Stepwise changes to a minibinder against Nematocida dynein light chain 4

The target is axonemal dynein light chain 4 from Nematocida, possibly a single domain of it.

Target sequence: MADPGTADELQDKKIEVLIKDVPEDVQTEVADICMAAPNIGDYRKYSKLIRDTLDSKFGKGWNVIMGESFAGSCSVAKNGILQIRITGTLILVFKSCSIIKESTK

Starting minibinder sequence: SLSSRRRRWVRVRATVTADGQSFTLEFEVPVPLPGEPLPPMEGRYYFEPHLPYDEDDEEEVRRADEIYDAINKAANAAAEAEVRKALAQ

Backbone model:
């Protein structure tokens, strides 16, 4: 069992980035949460943790969708969309509180 | 798509009205391939949209939780309905 480090013993938990239009530190925060999560399938817990963390560090207005097999194409303000997959879970993170228009970069 | 095998996707729009407010979310979900079961949609997705509320106000927190629950229930029902509709075609 991995003690703190999150070292090589977590190498089977891989993050695949599907859509990236966020600053690197936003992506790093989301990845860190996902890598540290003992049960990423607890969608309610981790979606709140991700949203709270991003709101706290990068300004309010973040939305999180987690779940099985879905895909989304989102239009957001500049630097406001990240979609990843980890262990069969899709996570879509975007900065907007309503309908998203195409504006990805 | 990252789905295997030319899987169909349907667009879902979930609109929830709670406490005098209306929330609309859009997303796409896969349609099961022939022979795959259509499991209950509950628990397959969780939406944590931005809601303005005072985290230090217990009544606002409780009300926000009710809105989150309503949003997720409506989104799951809308997703299931769209998938069933696509399967019927």

Every structure and binding outcome here was predicted by computation, not measured.

The first candidate carried Pro30→Ile/His50→Val. Binder Pro30 only grazed target Ser69, while His50 lay against target Gly61, hydrogen-bonded to Arg51 and reached Asn63 through its backbone. The predicted binding verdict was unfavorable. No reliable pose emerged, and the starting design remained the current lead. Valine cannot make histidine's side-chain hydrogen bonds, which may have mattered, though the two replacements were not separated.

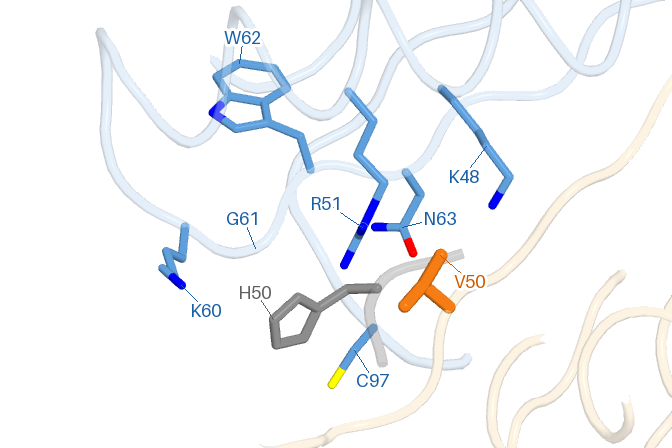
His50→Val laid onto the earlier design's pose near target Arg51, Gly61 and Asn63, with the old side chain gray, the new one orange and target residues blue. Dashes in these pictures mark polar contacts in a single prediction; a bond that most other predictions lack is treated as absent in the text.

Next came Trp9→Leu/Glu48→Ile/Pro49→Trp. Binder Trp9 covered target Phe70 and Ala71. Glu48 lay along target Ser47, Lys48, Arg51 and Val64, forming a salt bridge with Arg51, which also hydrogen-bonded to the backbone of binder Pro49. The prediction for this trio was probable impairment. The complex could not be modelled with confidence, so lost aromatic surface at position 9, branching at 48 and bulk at 49 all remained possible causes.

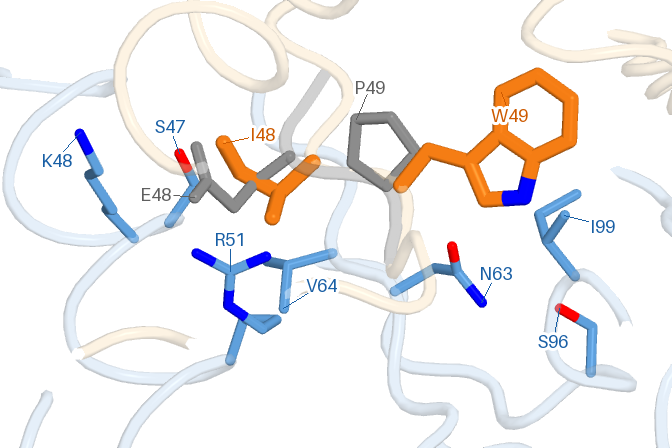
Glu48→Ile/Pro49→Trp near target Ser47, Lys48, Arg51 and Val64.

Arg44→His/Leu51→Met altered two binder loop residues. Arg44 held target Glu68 through packing, a salt bridge and a backbone hydrogen bond, whereas Leu51 merely brushed target Arg51. With this pair, the modelled complex seemed more loosely bound. Its pose was uncertain, but histidine is shorter than arginine and usually uncharged, so a lost salt bridge was a plausible cause.

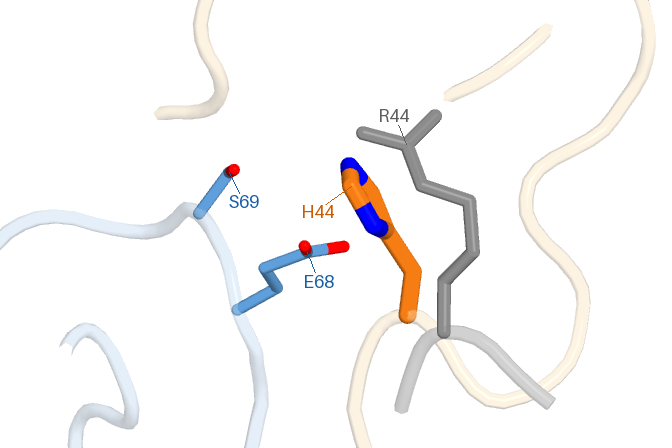
Arg44→His beside target Glu68 and Ser69.

Phe27→Tyr/Arg44→Ser changed the same binder arginine along with a second-strand residue that had little contact with target Ala71. Applied to the current lead, the pair was predicted to disfavor binding. Again no dependable pose resulted. Serine, like histidine, would leave target Glu68 without a strongly positive partner, although the added hydroxyl at position 27 could also have contributed.

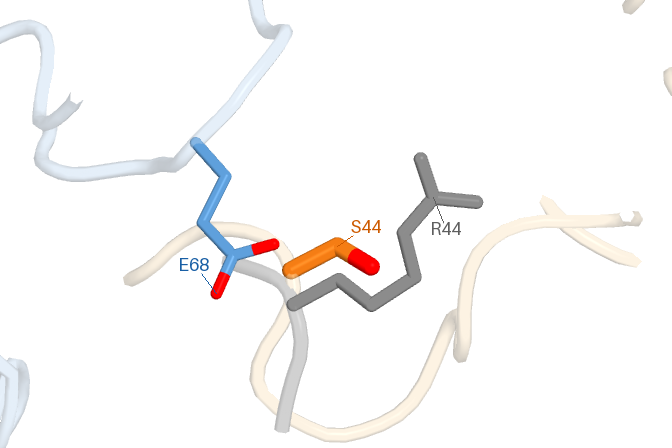
Arg44→Ser beside target Glu68.

Glu48→Met was tried alone. In the binder's third strand, the glutamate paired its backbone with target Val64 and its charge with target Arg51. The computed verdict was favorable, and this candidate became the current lead. Methionine gave up the salt bridge but kept the backbone pairing and the packing against target Ser47, Lys48 and Arg51, while binder His50 gained a hydrogen bond to the backbone of target Gly61. Lysine and arginine have long hydrocarbon stems, and covering them with a flexible nonpolar chain was probably worth more than the charge pair.

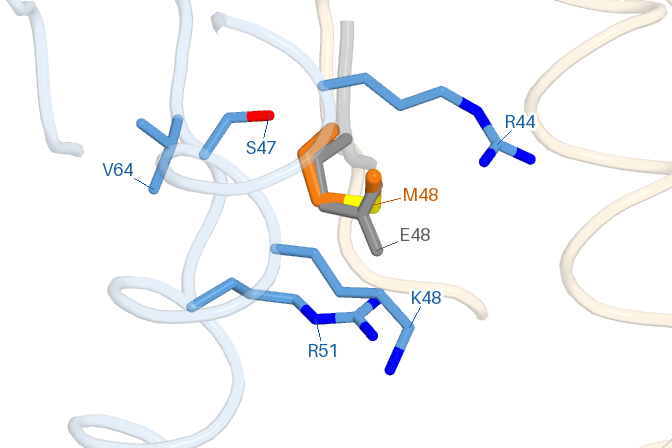
Glu48→Met among target Ser47, Lys48, Arg51 and Val64.

The next candidate was Arg44→Lys/Tyr46→Leu/Pro52→Ile. Binder Arg44 bridged to target Glu68, and Pro52 had no lasting contact. Tyr46, in the third strand, rested on target Tyr43 and Arg44, hydrogen-bonded to that arginine and paired its backbone with Met66. The predicted effect was a large impairment, with no trustworthy pose. Lysine preserved the positive charge, so charge at position 44 was not enough to rescue this combination. Losing the tyrosine's ring and hydroxyl may have been costly.

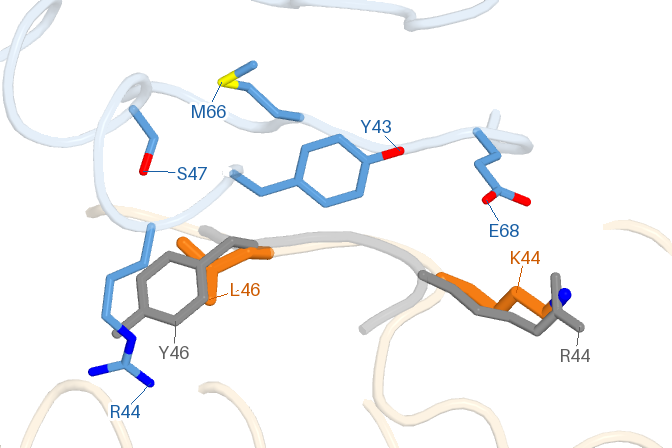
Tyr46→Leu/Arg44→Lys near target Tyr43, Arg44, Met66 and Glu68.

Tyr46→Asp changed only the binder tyrosine that lay on the helical target residues Tyr43 and Arg44. The modelled complex seemed more loosely bound. Aspartate still touched both and kept the backbone bond to target Met66, but it hydrogen-bonded to Ser47 in place of Arg44. Binder Tyr68 also lost its bond to target Arg51. Even beside an arginine, a short acid apparently could not replace tyrosine's reach and broad surface.

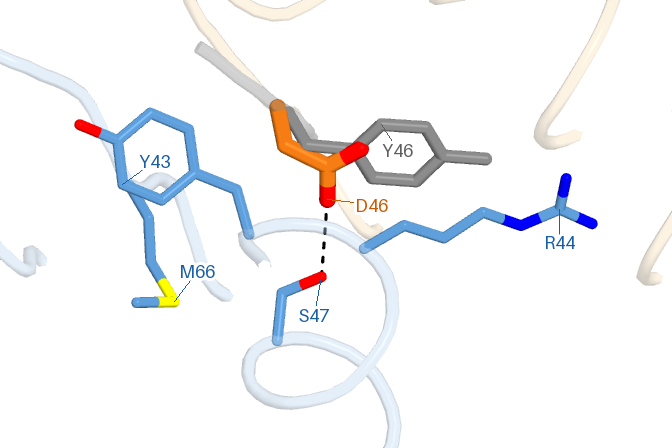
Tyr46→Asp near target Tyr43, Arg44, Ser47 and Met66.

Glu26→Arg/Glu28→Ala removed two acids from the binder's second strand. Glu26 scarcely reached target Ser73, and Glu28 shared a backbone hydrogen bond with target Ala71. The pair was predicted to favor binding and was carried forward. Ala28 kept its bond, and Arg26 formed a new backbone bond with target Ser73. Because both contacts used the main chain, the benefit may have come from a better-seated strand or reduced negative charge, with neither replacement earning the credit alone.

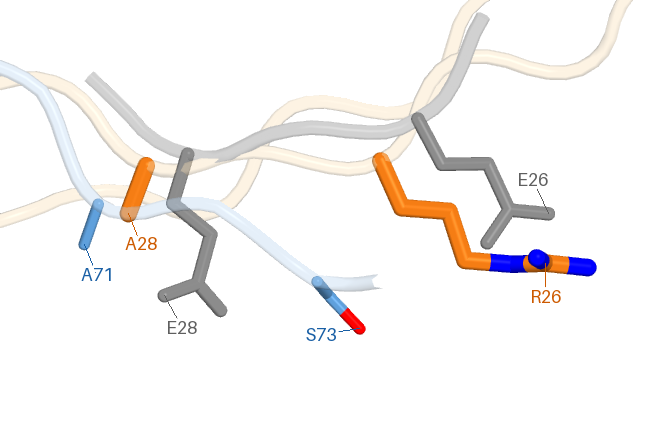
Glu26→Arg/Glu28→Ala alongside target Ala71 and Ser73.

In Phe47→Leu/Tyr68→Lys, the residues replaced were binder Phe47, a third-strand residue resting on target Ile65, and helical Tyr68, which hydrogen-bonded to target Arg51. The predicted verdict was strongly unfavorable. Leucine still met the isoleucine, but Lys68 put a positive charge near target Arg51 where the hydrogen bond had been. Repulsion probably contributed, perhaps together with the smaller hydrophobic side chain at position 47.

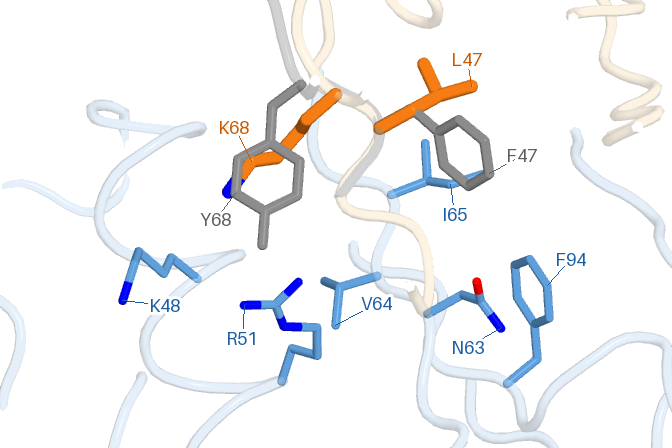
Phe47→Leu/Tyr68→Lys near target Arg51 and Ile65.

Phe47→Val/Met48→Trp/Tyr68→Asp revisited those two binder positions and added the methionine lying along target Ser47, Lys48 and Arg51. The computed result was a large impairment, and the binder found no convincing placement. Aspartate offered a charge complementary to target Arg51, yet any benefit may have been outweighed by its short reach, the small valine or the bulky tryptophan.

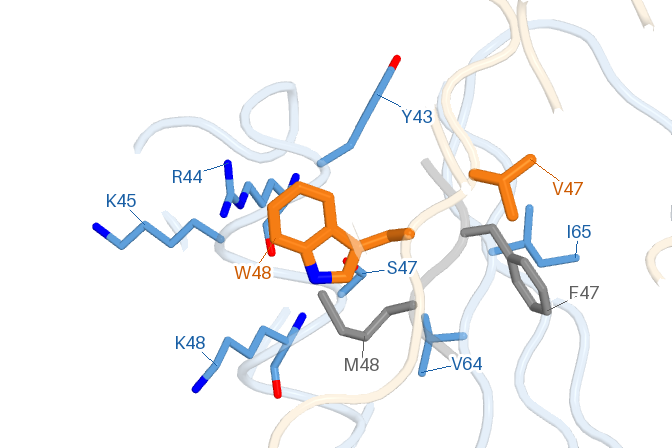
Met48→Trp/Phe47→Val laid onto the earlier design's pose near target Ser47, Lys48, Val64 and Ile65.

Ala28→Lys/Gly43→Ala/Pro49→Lys followed. Binder Ala28 paired with the backbone of target Ala71, Gly43 lightly touched target Tyr43, and the backbone of Pro49 bonded to target Arg51. The modelled complex seemed much more loosely bound, and its pose shifted. Lys49 kept its backbone bond, but Lys28 lost the pairing and Ala43 had no stable contact. Binder Phe23 picked up target Cys74 and Phe94, and Phe27 met Phe70. Meanwhile, binder Trp9, Pro30 and His50 lost contacts with target Phe70, Ser69 and Trp62, respectively. The new packing apparently did not make up for the disrupted backbone bonds.

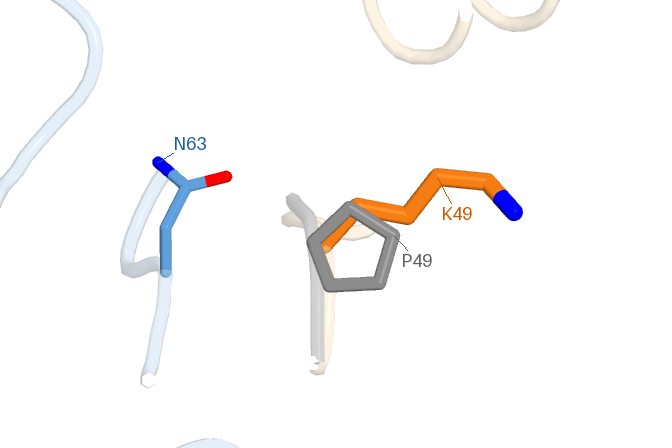
Pro49→Lys near target Asn63.

Gln21→Arg/Pro49→Ala/Glu58→Pro combined the binder proline bonded to target Arg51 with two residues lacking steady contacts, Gln21 in the second strand and Glu58 in the helix. Applied to the current lead, it was predicted to favor binding, and all three replacements were retained. Arg21 formed a salt bridge with target Glu102, Ala49 added packing on target Ile100, and Pro58 stayed out of contact.

Binder Ser22 and Thr24 now paired their backbones with target Ser103 and Lys101, and Phe23 leaned on Glu102. Backbone bonds from binder Arg26 to target Ser73 and from binder His50 to target Trp62 were lost. Recruiting the target's C-terminal stretch as a partner strand probably drove the gain, though no replacement was isolated.

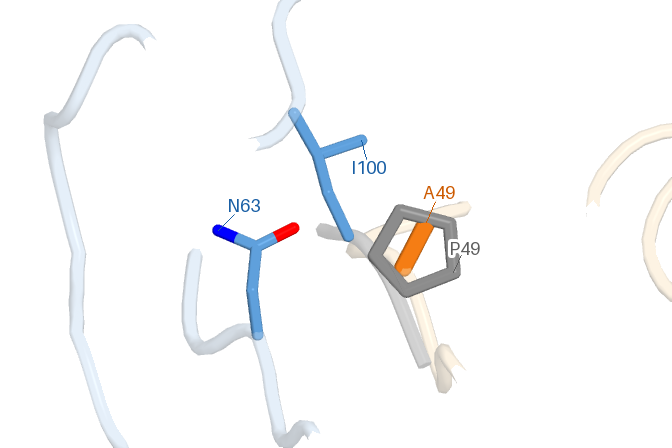
Pro49→Ala near target Asn63 and Ile100.

Arg44→Thr/Met48→Tyr replaced the binder's salt-bridge partner for target Glu68 and the methionine nestled among target Ser47, Lys48, Arg51 and Val64. The computed verdict was strongly unfavorable, and the pose could not be trusted. Threonine cannot form a salt bridge, and a rigid ring may have fitted poorly where methionine could bend. Both ideas agreed with earlier candidates, but neither was tested separately.

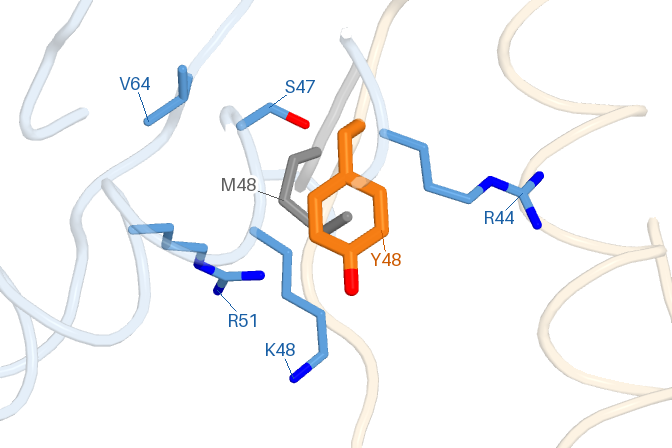
Met48→Tyr near target Ser47, Lys48, Arg51 and Val64.

Another candidate carried Thr15→Asp/Arg26→Phe/Ala49→Pro. Binder Thr15, in the first strand, had no persistent contact. Arg26 by now paired its backbone with target Ile99, and Ala49 touched target Ile100 and bonded to Arg51. The prediction was probable improvement, making this the current lead. Phe26 and the restored Pro49 kept those contacts, Asp15 made none, and binder His50 regained its backbone bond with target Trp62. Proline may have stiffened the loop usefully, but the contacts explained little else. Its return also showed that the packing on target Ile100 did not require alanine.

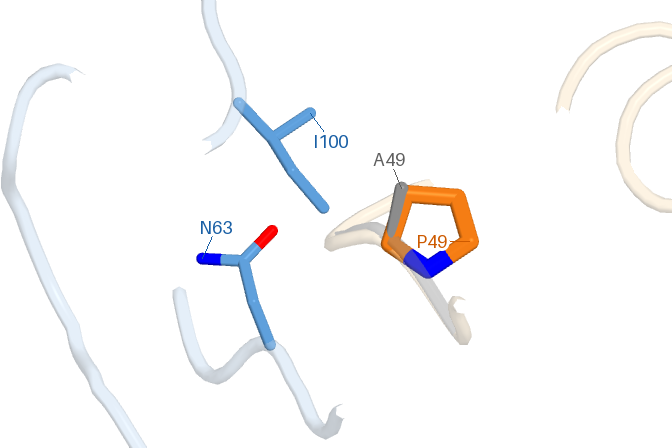
Ala49→Pro near target Asn63 and Ile100.

Phe23→Leu/Tyr46→His exchanged two binder aromatics, Phe23 lying on target Glu102 and Tyr46 on target Tyr43 and Arg44. With these replacements, the modelled complex seemed far more loosely bound. His46 kept the packing and backbone pairing but lacked the hydrogen bond to target Arg44, as aspartate had. Leu23 made no steady contact, binder Arg21 and Ser22 let go of target Glu102 and Ser103, and Trp9 lost target Ala71. The phenylalanine may therefore have helped hold the target's C-terminal stretch in place.

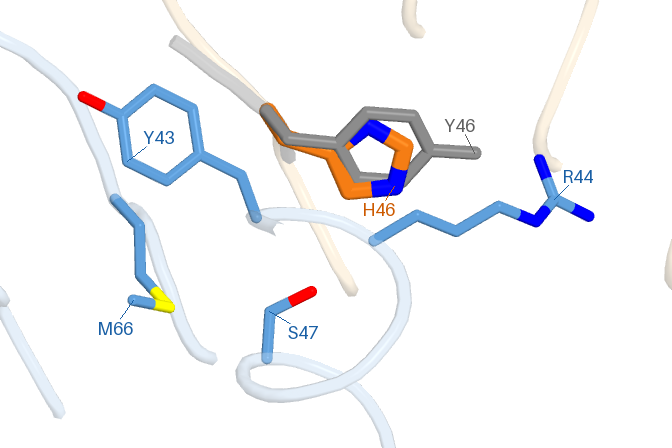
Tyr46→His near target Tyr43, Arg44, Ser47 and Met66.

Tyr45→Met/Leu51→His involved two binder residues with only glancing contacts. Tyr45, in the third strand, skimmed target Tyr43, Met66, Gly67, Ser69 and Phe70, and Leu51 skimmed target Arg51. The pair was predicted to disfavor binding strongly. Met45 packed against target Phe70 and His51 remained peripheral, while binder Pro49 lost target Ile100. These small changes did not explain so large a drop.

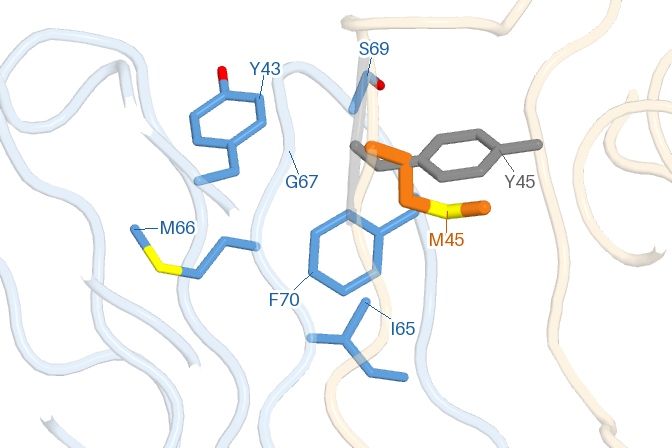
Tyr45→Met among target Tyr43, Met66, Gly67, Ser69 and Phe70.

The best design overall was the lead reached with Thr15→Asp/Arg26→Phe/Ala49→Pro. It had a confidently modelled interface and was predicted to bind far better than the start, from which it differed by Thr15→Asp/Gln21→Arg/Glu26→Phe/Glu28→Ala/Glu48→Met/Glu58→Pro.

Final sequence: SLSSRRRRWVRVRADVTADGRSFTLFFAVPVPLPGEPLPPMEGRYYFMPHLPYDEDDPEEVRRADEIYDAINKAANAAAEAEVRKALAQ

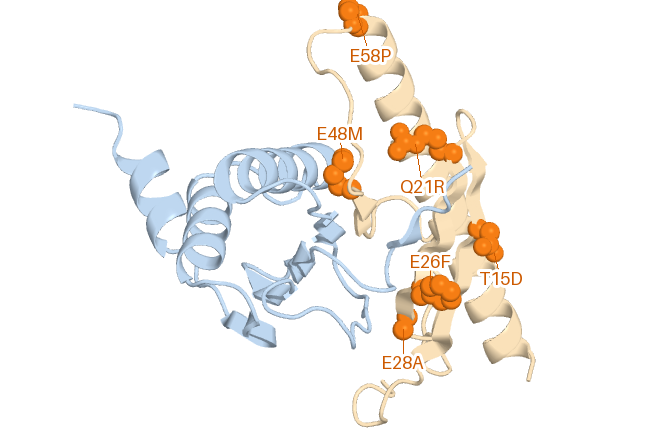
The whole final complex, with the target pale blue, the binder pale orange and side chains that differ from the start as orange spheres.

For this target, the predictions favor backbone pairing along two binder strands. Binder positions 44, 46, 48 and 50 follow target Glu68, Met66, Val64 and Trp62. Positions 22, 24 and 26 follow target Ser103, Lys101 and Ile99, and Ala28 pairs with target Ala71.

The best-supported side-chain choices, each tested alone, are flexible, nonpolar methionine at binder position 48 and tyrosine at 46. The models also favor binder Trp9 on target Phe70 and Ala71, Phe47 on Ile65 and Ile100, Leu25 and Pro49 on Ile100, Phe23 on Glu102, and His50 against Gly61. Among polar contacts, binder Arg21 and Arg44 meet target Glu102 and Glu68, binder Asp65 and Asp69 meet target Arg44, and binder Tyr68 hydrogen-bonds to target Arg51.

The predictions argue against a short acid at binder position 46. More tentatively, since the evidence came from combined replacements, they discourage branched or aromatic residues at 48, smaller side chains at 9, 23 and 47, a charge at 68, and giving up Arg44 or even the lightly contacting Tyr45.